A binder for this site on SigJ, an ECF RNA polymerase sigma factor from Streptomyces, faces a helical surface where acidic and other polar side chains lie beside aromatic and aliphatic ones. It has to cover the greasy patches while replacing the hydrogen bonds that the polar groups would otherwise make with water. All structures and binding labels here come from computed predictions of the interface, and none has been checked by experiment.

Target sequence: MSKVEEFEELRPLLFSIAYRILGSVGEAEDAVQETWLRFDTSATRPVSAKGFLSATVTRIAIDVLRSARVRREKYVGPCCPSRS

Starting nanobody (VHH): QVQLVESGGGLVQAGGSLRLSCAASGYISSIYAMGWYRQAPGKERELVAGIVTKNGNTYYADSVKGRFTISRDNAKNTVYLQMNSLKPEDTAVYYCAAKDRRNLLFSYWGQGTQVTVSS

A model of the two together, with the target as the first chain:
Amino acid sequence: MSKVEEFEELRPLLFSIAYRILGSVGEAEDAVQETWLRFDTSATRPVSAKGFLSATVTRIAIDVLRSARVRREKYVGPCCPSRS
Amino acid sequence: QVQLVESGGGLVQAGGSLRLSCAASGYISSIYAMGWYRQAPGKERELVAGIVTKNGNTYYADSVKGRFTISRDNAKNTVYLQMNSLKPEDTAVYYCAAKDRRNLLFSYWGQGTQVTVSS
């Protein structure tokens, strides 16, 4: 089974994991795409593709949440662009 | 409808450095990720580095990790590959590639630039 085929079989699971964390279809789709990029650059096939990909998409989704919180904290600081 | 133009390839001695550039034009707002592939004679094309345009996250093949750095200049829509500590096995044609959000696979390709590392 190719890397692409293996990923496509797991894609619905990865989307559901990301969506549960992010609550946004667009952000969840982006997390799945970024997970593919991480998987595609890996030279070694993991023992469990499901385990590796589930952990990877989870980490990416959490980083998205943390980045959004950081951006909002910067916004609230010396600058107030939210009035627009 | 995205055009990619690479530059910066050439001949360099082992241990040396080289910087590749890839300028993107056309419908670049649809690009989700850009990256660099390489293909050595008789070998399969491999993705060596990728960058997600929205968040700037980077990904590297294990064979180049710590030696190559991908970066993006958003104002110029240009992606760079800084290649340090070059080895003869890095000799290949390097291709800039891009993908939009809807595609799993890279679908836009440059013409390629030759990188040759002499021992």

Numbering is sequential along each chain and follows no antibody scheme. Each mutant carries one edit to the parent sequence, meaning the best design so far, and an edit is carried forward only if it improves predicted binding.

Mutant: N55D; predicted classification: strongly affinity-reducing. In the parent sequence, N55 of CDR2 hydrogen-bonds to target E34. Aspartate has nearly the same shape but replaces the amide donor with a negative charge, which probably repels the glutamate. The mutant cannot be placed reliably on the target, so this inference rests on the old contact.

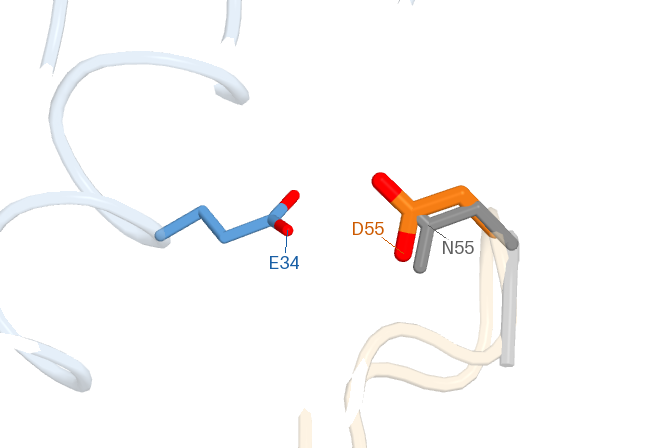
N55D overlaid on the parent sequence's pose, with the old side chain in gray, the new one in orange and target E34 in blue. In every panel, a dashed line is a polar contact in that particular model; the text counts only contacts that most of the models share.

Y59R on the binder: predicted binding down vs. the parent sequence. Y59, also in CDR2, hydrogen-bonds to target E34 and lies against E34, L37 and R38. No dependable binding mode emerges with arginine, which may suffer both from lacking the ring and from bringing positive charge near target R38.

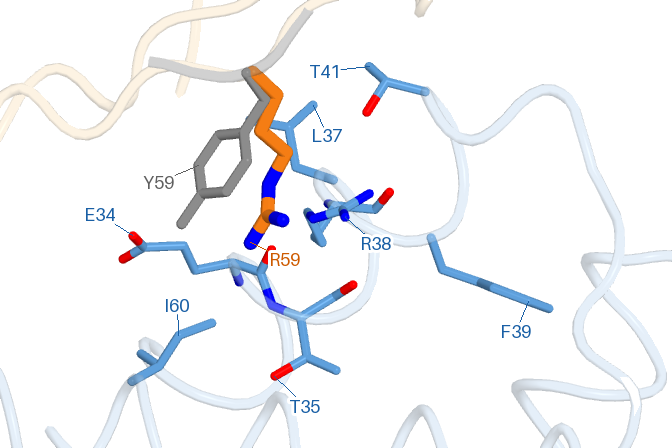
Y59R overlaid on the parent sequence's pose, among target residues including E34, L37, R38 and T41.

When introduced into this binder, K99Y is predicted to impair binding. The CDR3 lysine hydrogen-bonds to target Q33, whereas tyrosine bonds to W36 and D40 and rests against W36 and L37. New contacts appear elsewhere, including a salt bridge from binder R102 to target E29, but binder F106 loses its packing with target L37. The lost interactions may be worth more than those gained.

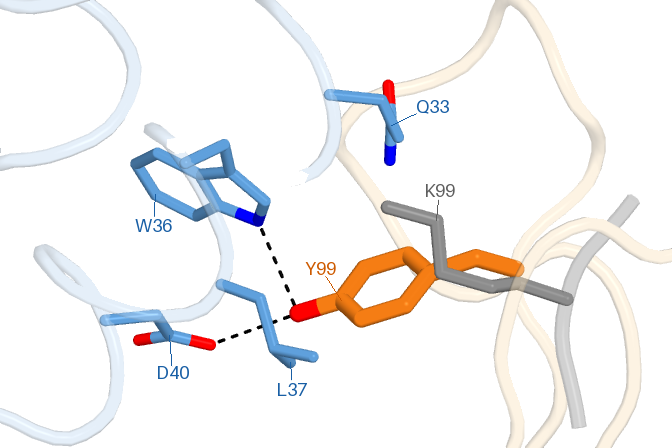
K99Y with target Q33, W36, L37 and D40.

Mutant: L104F; predicted classification: affinity-neutral. L104 of CDR3 nestles against target F7, E8 and W36, and its backbone hydrogen-bonds to W36. Phenylalanine keeps all of this and also reaches target R11, V32 and Q33, while binder L105 settles against target V4. Leucine apparently covers the useful part of this patch already.

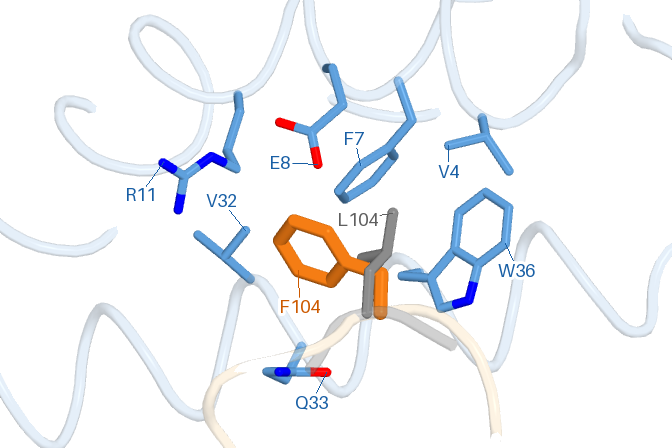
L104F among target residues including F7, E8, R11 and W36.

R102G on the binder: predicted binding up vs. the parent sequence. The CDR3 arginine only grazes target Q33, whereas glycine hydrogen-bonds to it through the backbone. The neighboring bonds to Q33 rearrange, with the backbone of binder D100 joining in as K99 and the backbone of R101 let go. Binder K65 also ceases to sit near the like charge of target R38. Glycine's flexibility plausibly lets the loop fit better around Q33. R102G is carried forward.

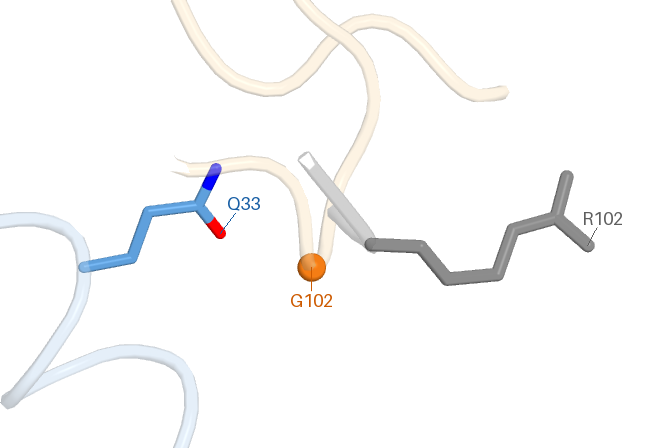
R102G beside target Q33.

When introduced into this binder, F106W is expected to weaken binding. Both the old and the new ring at this CDR3 position lie against target L37, so the contacts do not explain the loss. The larger indole may simply fit less comfortably.

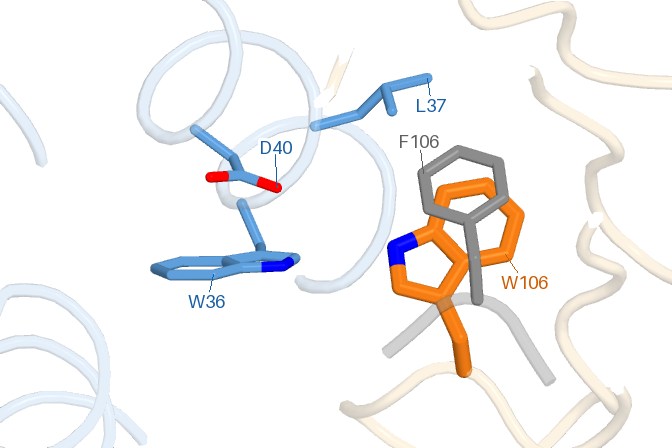
F106W with target W36, L37 and D40.

Mutant: L105F; predicted classification: affinity-neutral. L105 of CDR3 only brushes target V4 and W36. Phenylalanine makes firmer contact with V4, but this spot seems too peripheral for the added packing to matter.

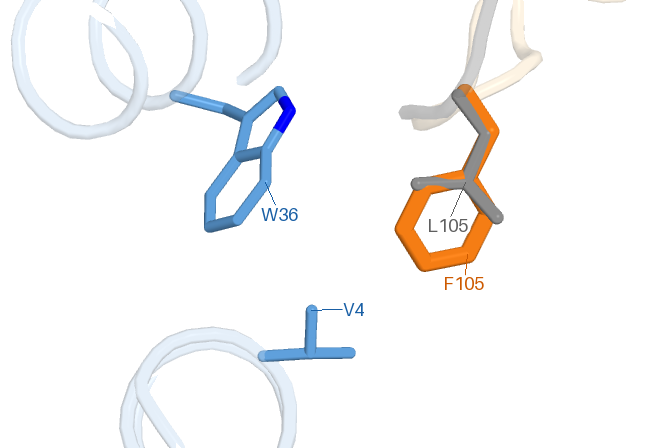
L105F with target V4 and W36.

F106M on the binder: modelled binding down vs. the parent sequence. Methionine gives up the ring's contact with target L37 and finds no lasting replacement. Taken with the tryptophan mutant, this suggests that the position needs the size and rigidity of a phenyl ring as well as its hydrophobicity.

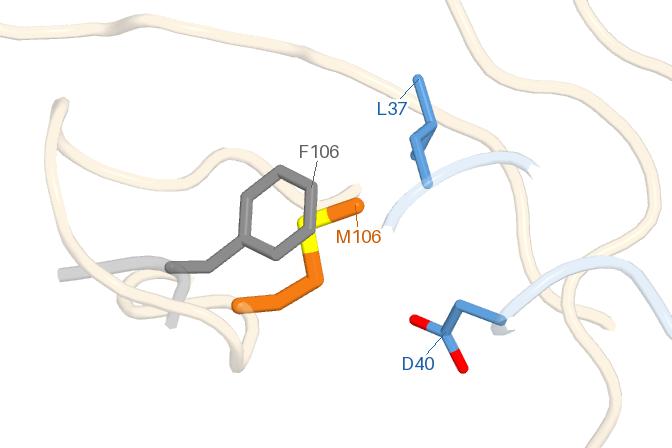
F106M with target L37 and D40.

When introduced into this binder, R101H impairs predicted binding. R101 of CDR3 forms a salt bridge with target D30. Histidine, shorter and mostly uncharged at neutral pH, makes only glancing contact with D30 and Q33, and probably offers the acid little attraction.

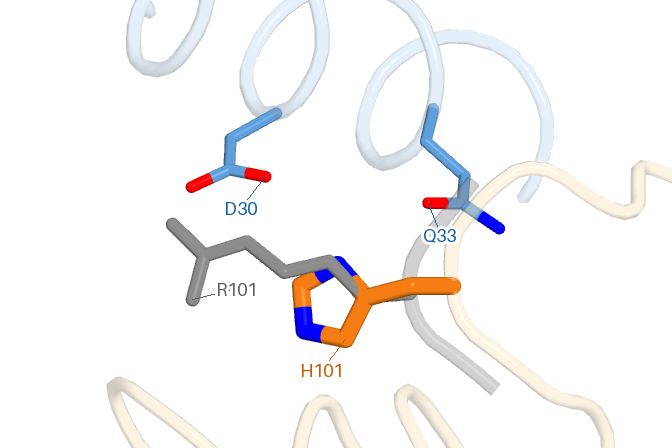
R101H with target D30 and Q33.

Mutant: Y32F; predicted classification: affinity-enhancing. Y32 of CDR1 hydrogen-bonds to the target at D30 and E34 and leans on Q33 and E34. Without the hydroxyl those bonds disappear, and the ring lies across D30, Q33 and E34. The hydroxyl may not have repaid the cost of shedding its water, or its removal may let the ring seat better. The gain comes even though binder K65 is again near target R38. Y32F joins R102G in the parent sequence.

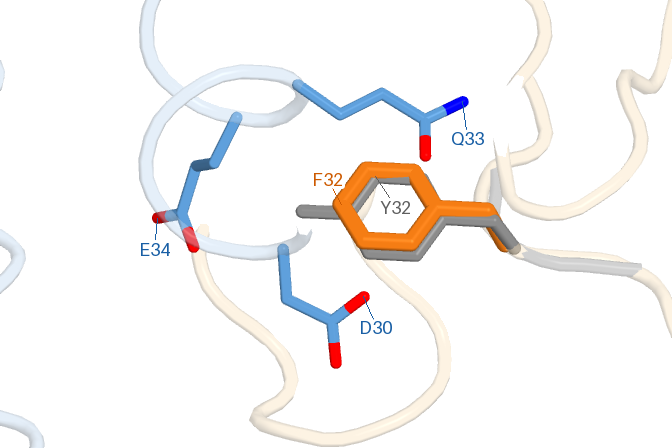
Y32F with target D30, Q33 and E34.

Y59N on the binder: predicted binding sharply down vs. the parent sequence. The tyrosine now spans target E34, L37, R38 and T41. Asparagine still meets R38 and T41 and hydrogen-bonds to R38, but loses L37 and both the bond and the packing at E34. Elsewhere, binder D100 loses its backbone bond to target Q33, and binder K65 leaves R38. As with Y59R, the likely lesson is that tyrosine's broad ring and far-reaching hydroxyl are hard to replace.

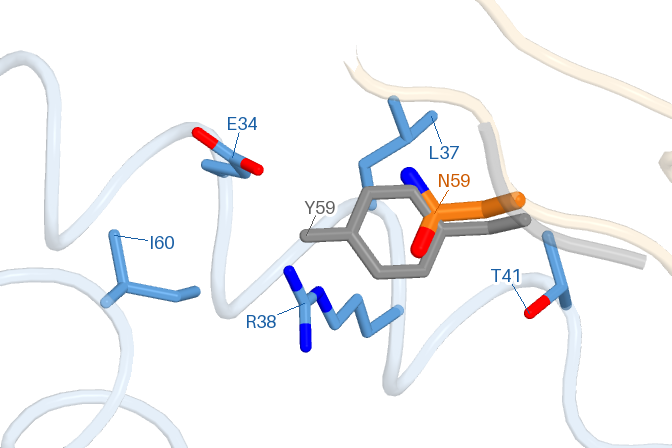
Y59N with target E34, L37, R38, T41 and I60.

When introduced into this binder, N103G is predicted to impair binding. The backbone of N103 in CDR3 hydrogen-bonds to target Q33, which glycine hardly reaches. Binder D100 also loses its bond to Q33, although binder K65 moves clear of target R38. A second glycine directly after G102 may leave the loop too loose to hold its backbone in place.

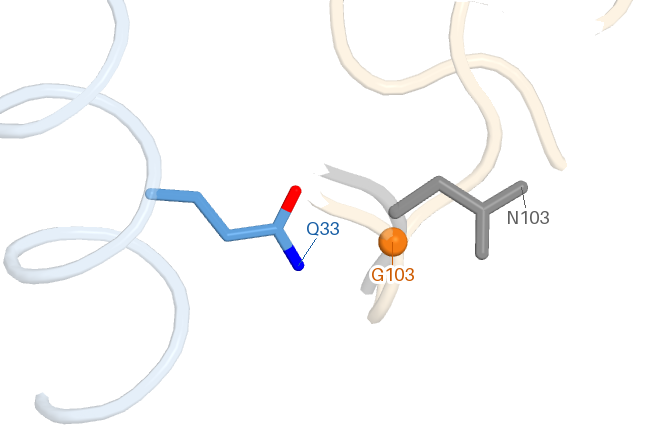
N103G beside target Q33.

Mutant: I51L; predicted classification: affinity-neutral. Either isomer at this CDR2 position makes only marginal contact with target L37, so the interface probably registers little difference.

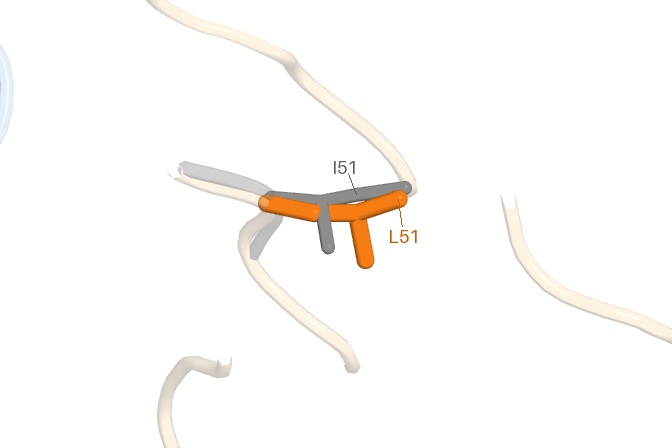
I51L, with no target residue near enough to be drawn.

R101K on the binder: computed binding flat vs. the parent sequence. Lysine loses the salt bridge to target D30 and only skims D30 and Q33, much as histidine does. Unlike histidine it stays positive, which suggests that charge near D30 matters more than a close ion pair. Binder K65 also moves away from target R38, which may offset some loss.

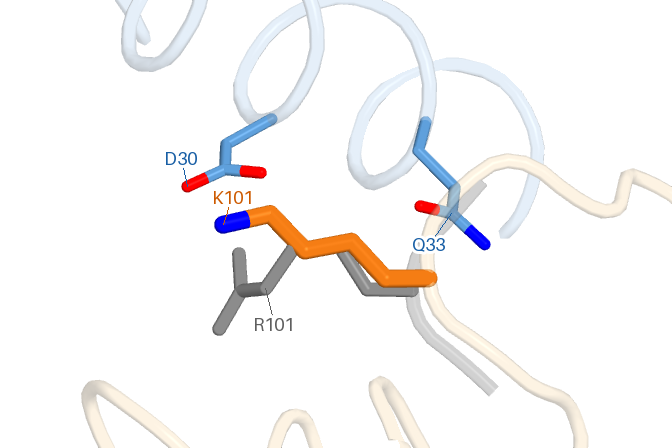
R101K with target D30 and Q33.

When introduced into this binder, R101L severely impairs predicted binding. Leucine rests against target Q33, but the salt bridge to D30 is gone, as is the backbone bond from binder G102 to Q33. Across the edits at this position, only the one that keeps a positive charge holds level. The disturbed loop may explain why leucine costs more than histidine.

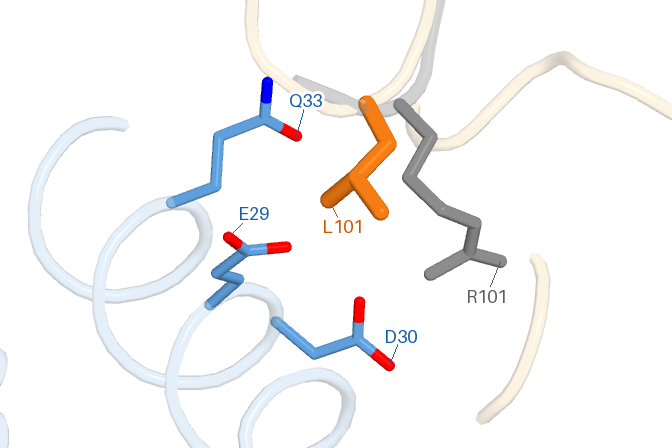
R101L with target E29, D30 and Q33.

Mutant: N103V; predicted classification: affinity-neutral. Valine has no side-chain amide yet preserves the backbone hydrogen bond to target Q33, which suggests that this position works through its main chain.

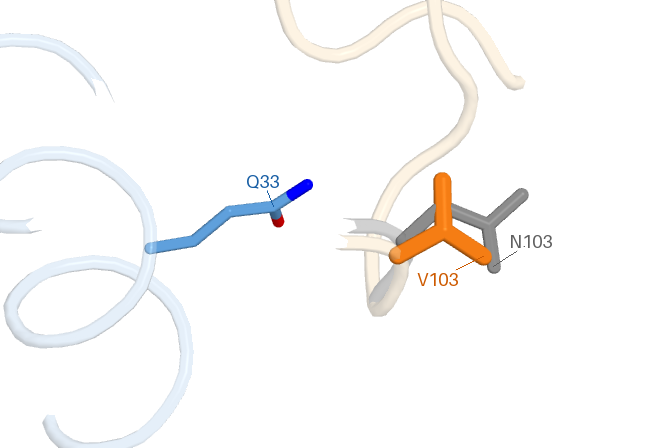
N103V beside target Q33.

N103H on the binder: predicted binding flat vs. the parent sequence. Histidine keeps the same backbone bond to target Q33. Quite different side chains thus seem able to support the loop shape that glycine fails to hold.

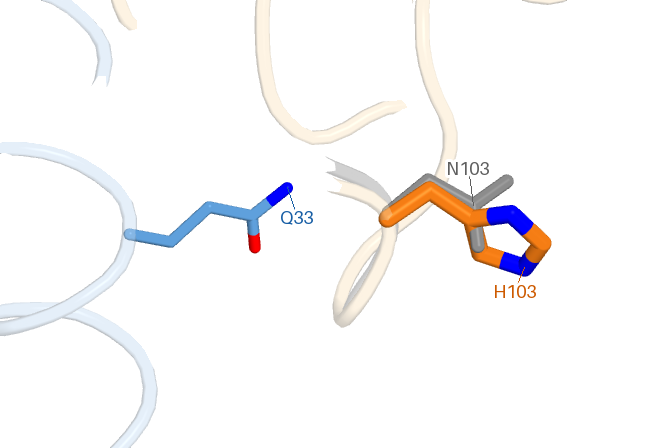
N103H beside target Q33.

When introduced into this binder, N57S is expected to weaken binding greatly. N57 of CDR2 both hydrogen-bonds to target E34 and presses against it. The smaller serine retains a hydrogen bond but loses the packing. A snug fit around the glutamate may therefore matter, though so small a change in contacts does not fully explain so large a loss.

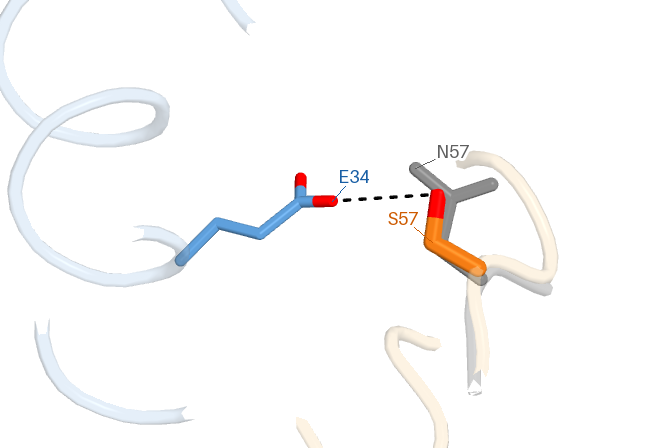
N57S beside target E34.

Mutant: D100Y; predicted classification: affinity-neutral. This CDR3 position hydrogen-bonds to target Q33 through its backbone before and after the edit, which probably explains why it tolerates a large change in size and charge.

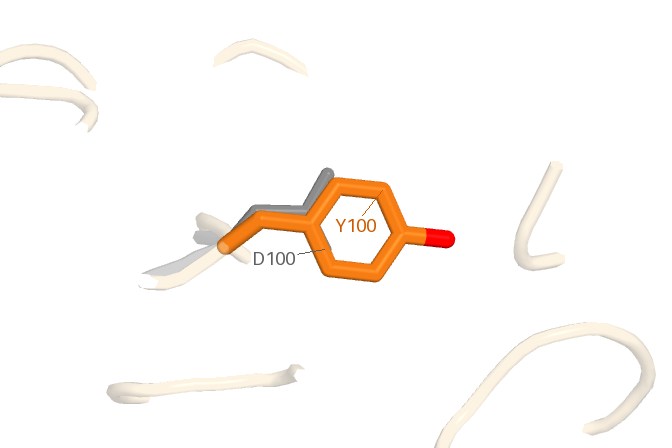
D100Y, with no target residue near enough to be drawn.

The best design overall carries Y32F and R102G. It is predicted to bind far better than the starting nanobody, with moderate confidence in the modelled interface.

Final sequence: QVQLVESGGGLVQAGGSLRLSCAASGYISSIFAMGWYRQAPGKERELVAGIVTKNGNTYYADSVKGRFTISRDNAKNTVYLQMNSLKPEDTAVYYCAAKDRGNLLFSYWGQGTQVTVSS

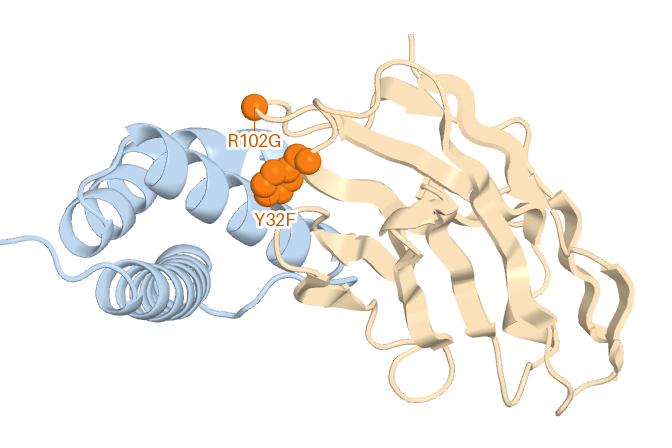
The whole final complex, with the target in pale blue, the binder in pale orange and the edited positions, Y32F and R102G, as orange spheres.

The predictions favor a binder organized around target D30, Q33 and E34. At E34 they favor close-fitting, neutral hydrogen-bond donors, supplied by binder N55, N57 and Y59, with the tyrosine ring also covering target L37 and R38. Near D30 they favor positive charge, either arginine or lysine at binder position 101; binder K54 also pairs with D30 but is untested. Target Q33 is best met by the CDR3 backbone, with glycine at 102 and a residue that bears a side chain at 103. Phenylalanine is preferred at binder positions 32 and 106, while leucine or phenylalanine at 104 covers the patch around target F7 and W36.

The edits to avoid, by the same predictions, are those that put an acid beside target E34, shorten binder N57, remove the ring of Y59 or the charge at 101, put tyrosine at 99 or glycine at 103, or make 106 bulkier or more flexible. Binder positions 51, 100 and 105 tolerate the edits tried, but extra contact alone, as at 104 and 105, brings no predicted gain in binding.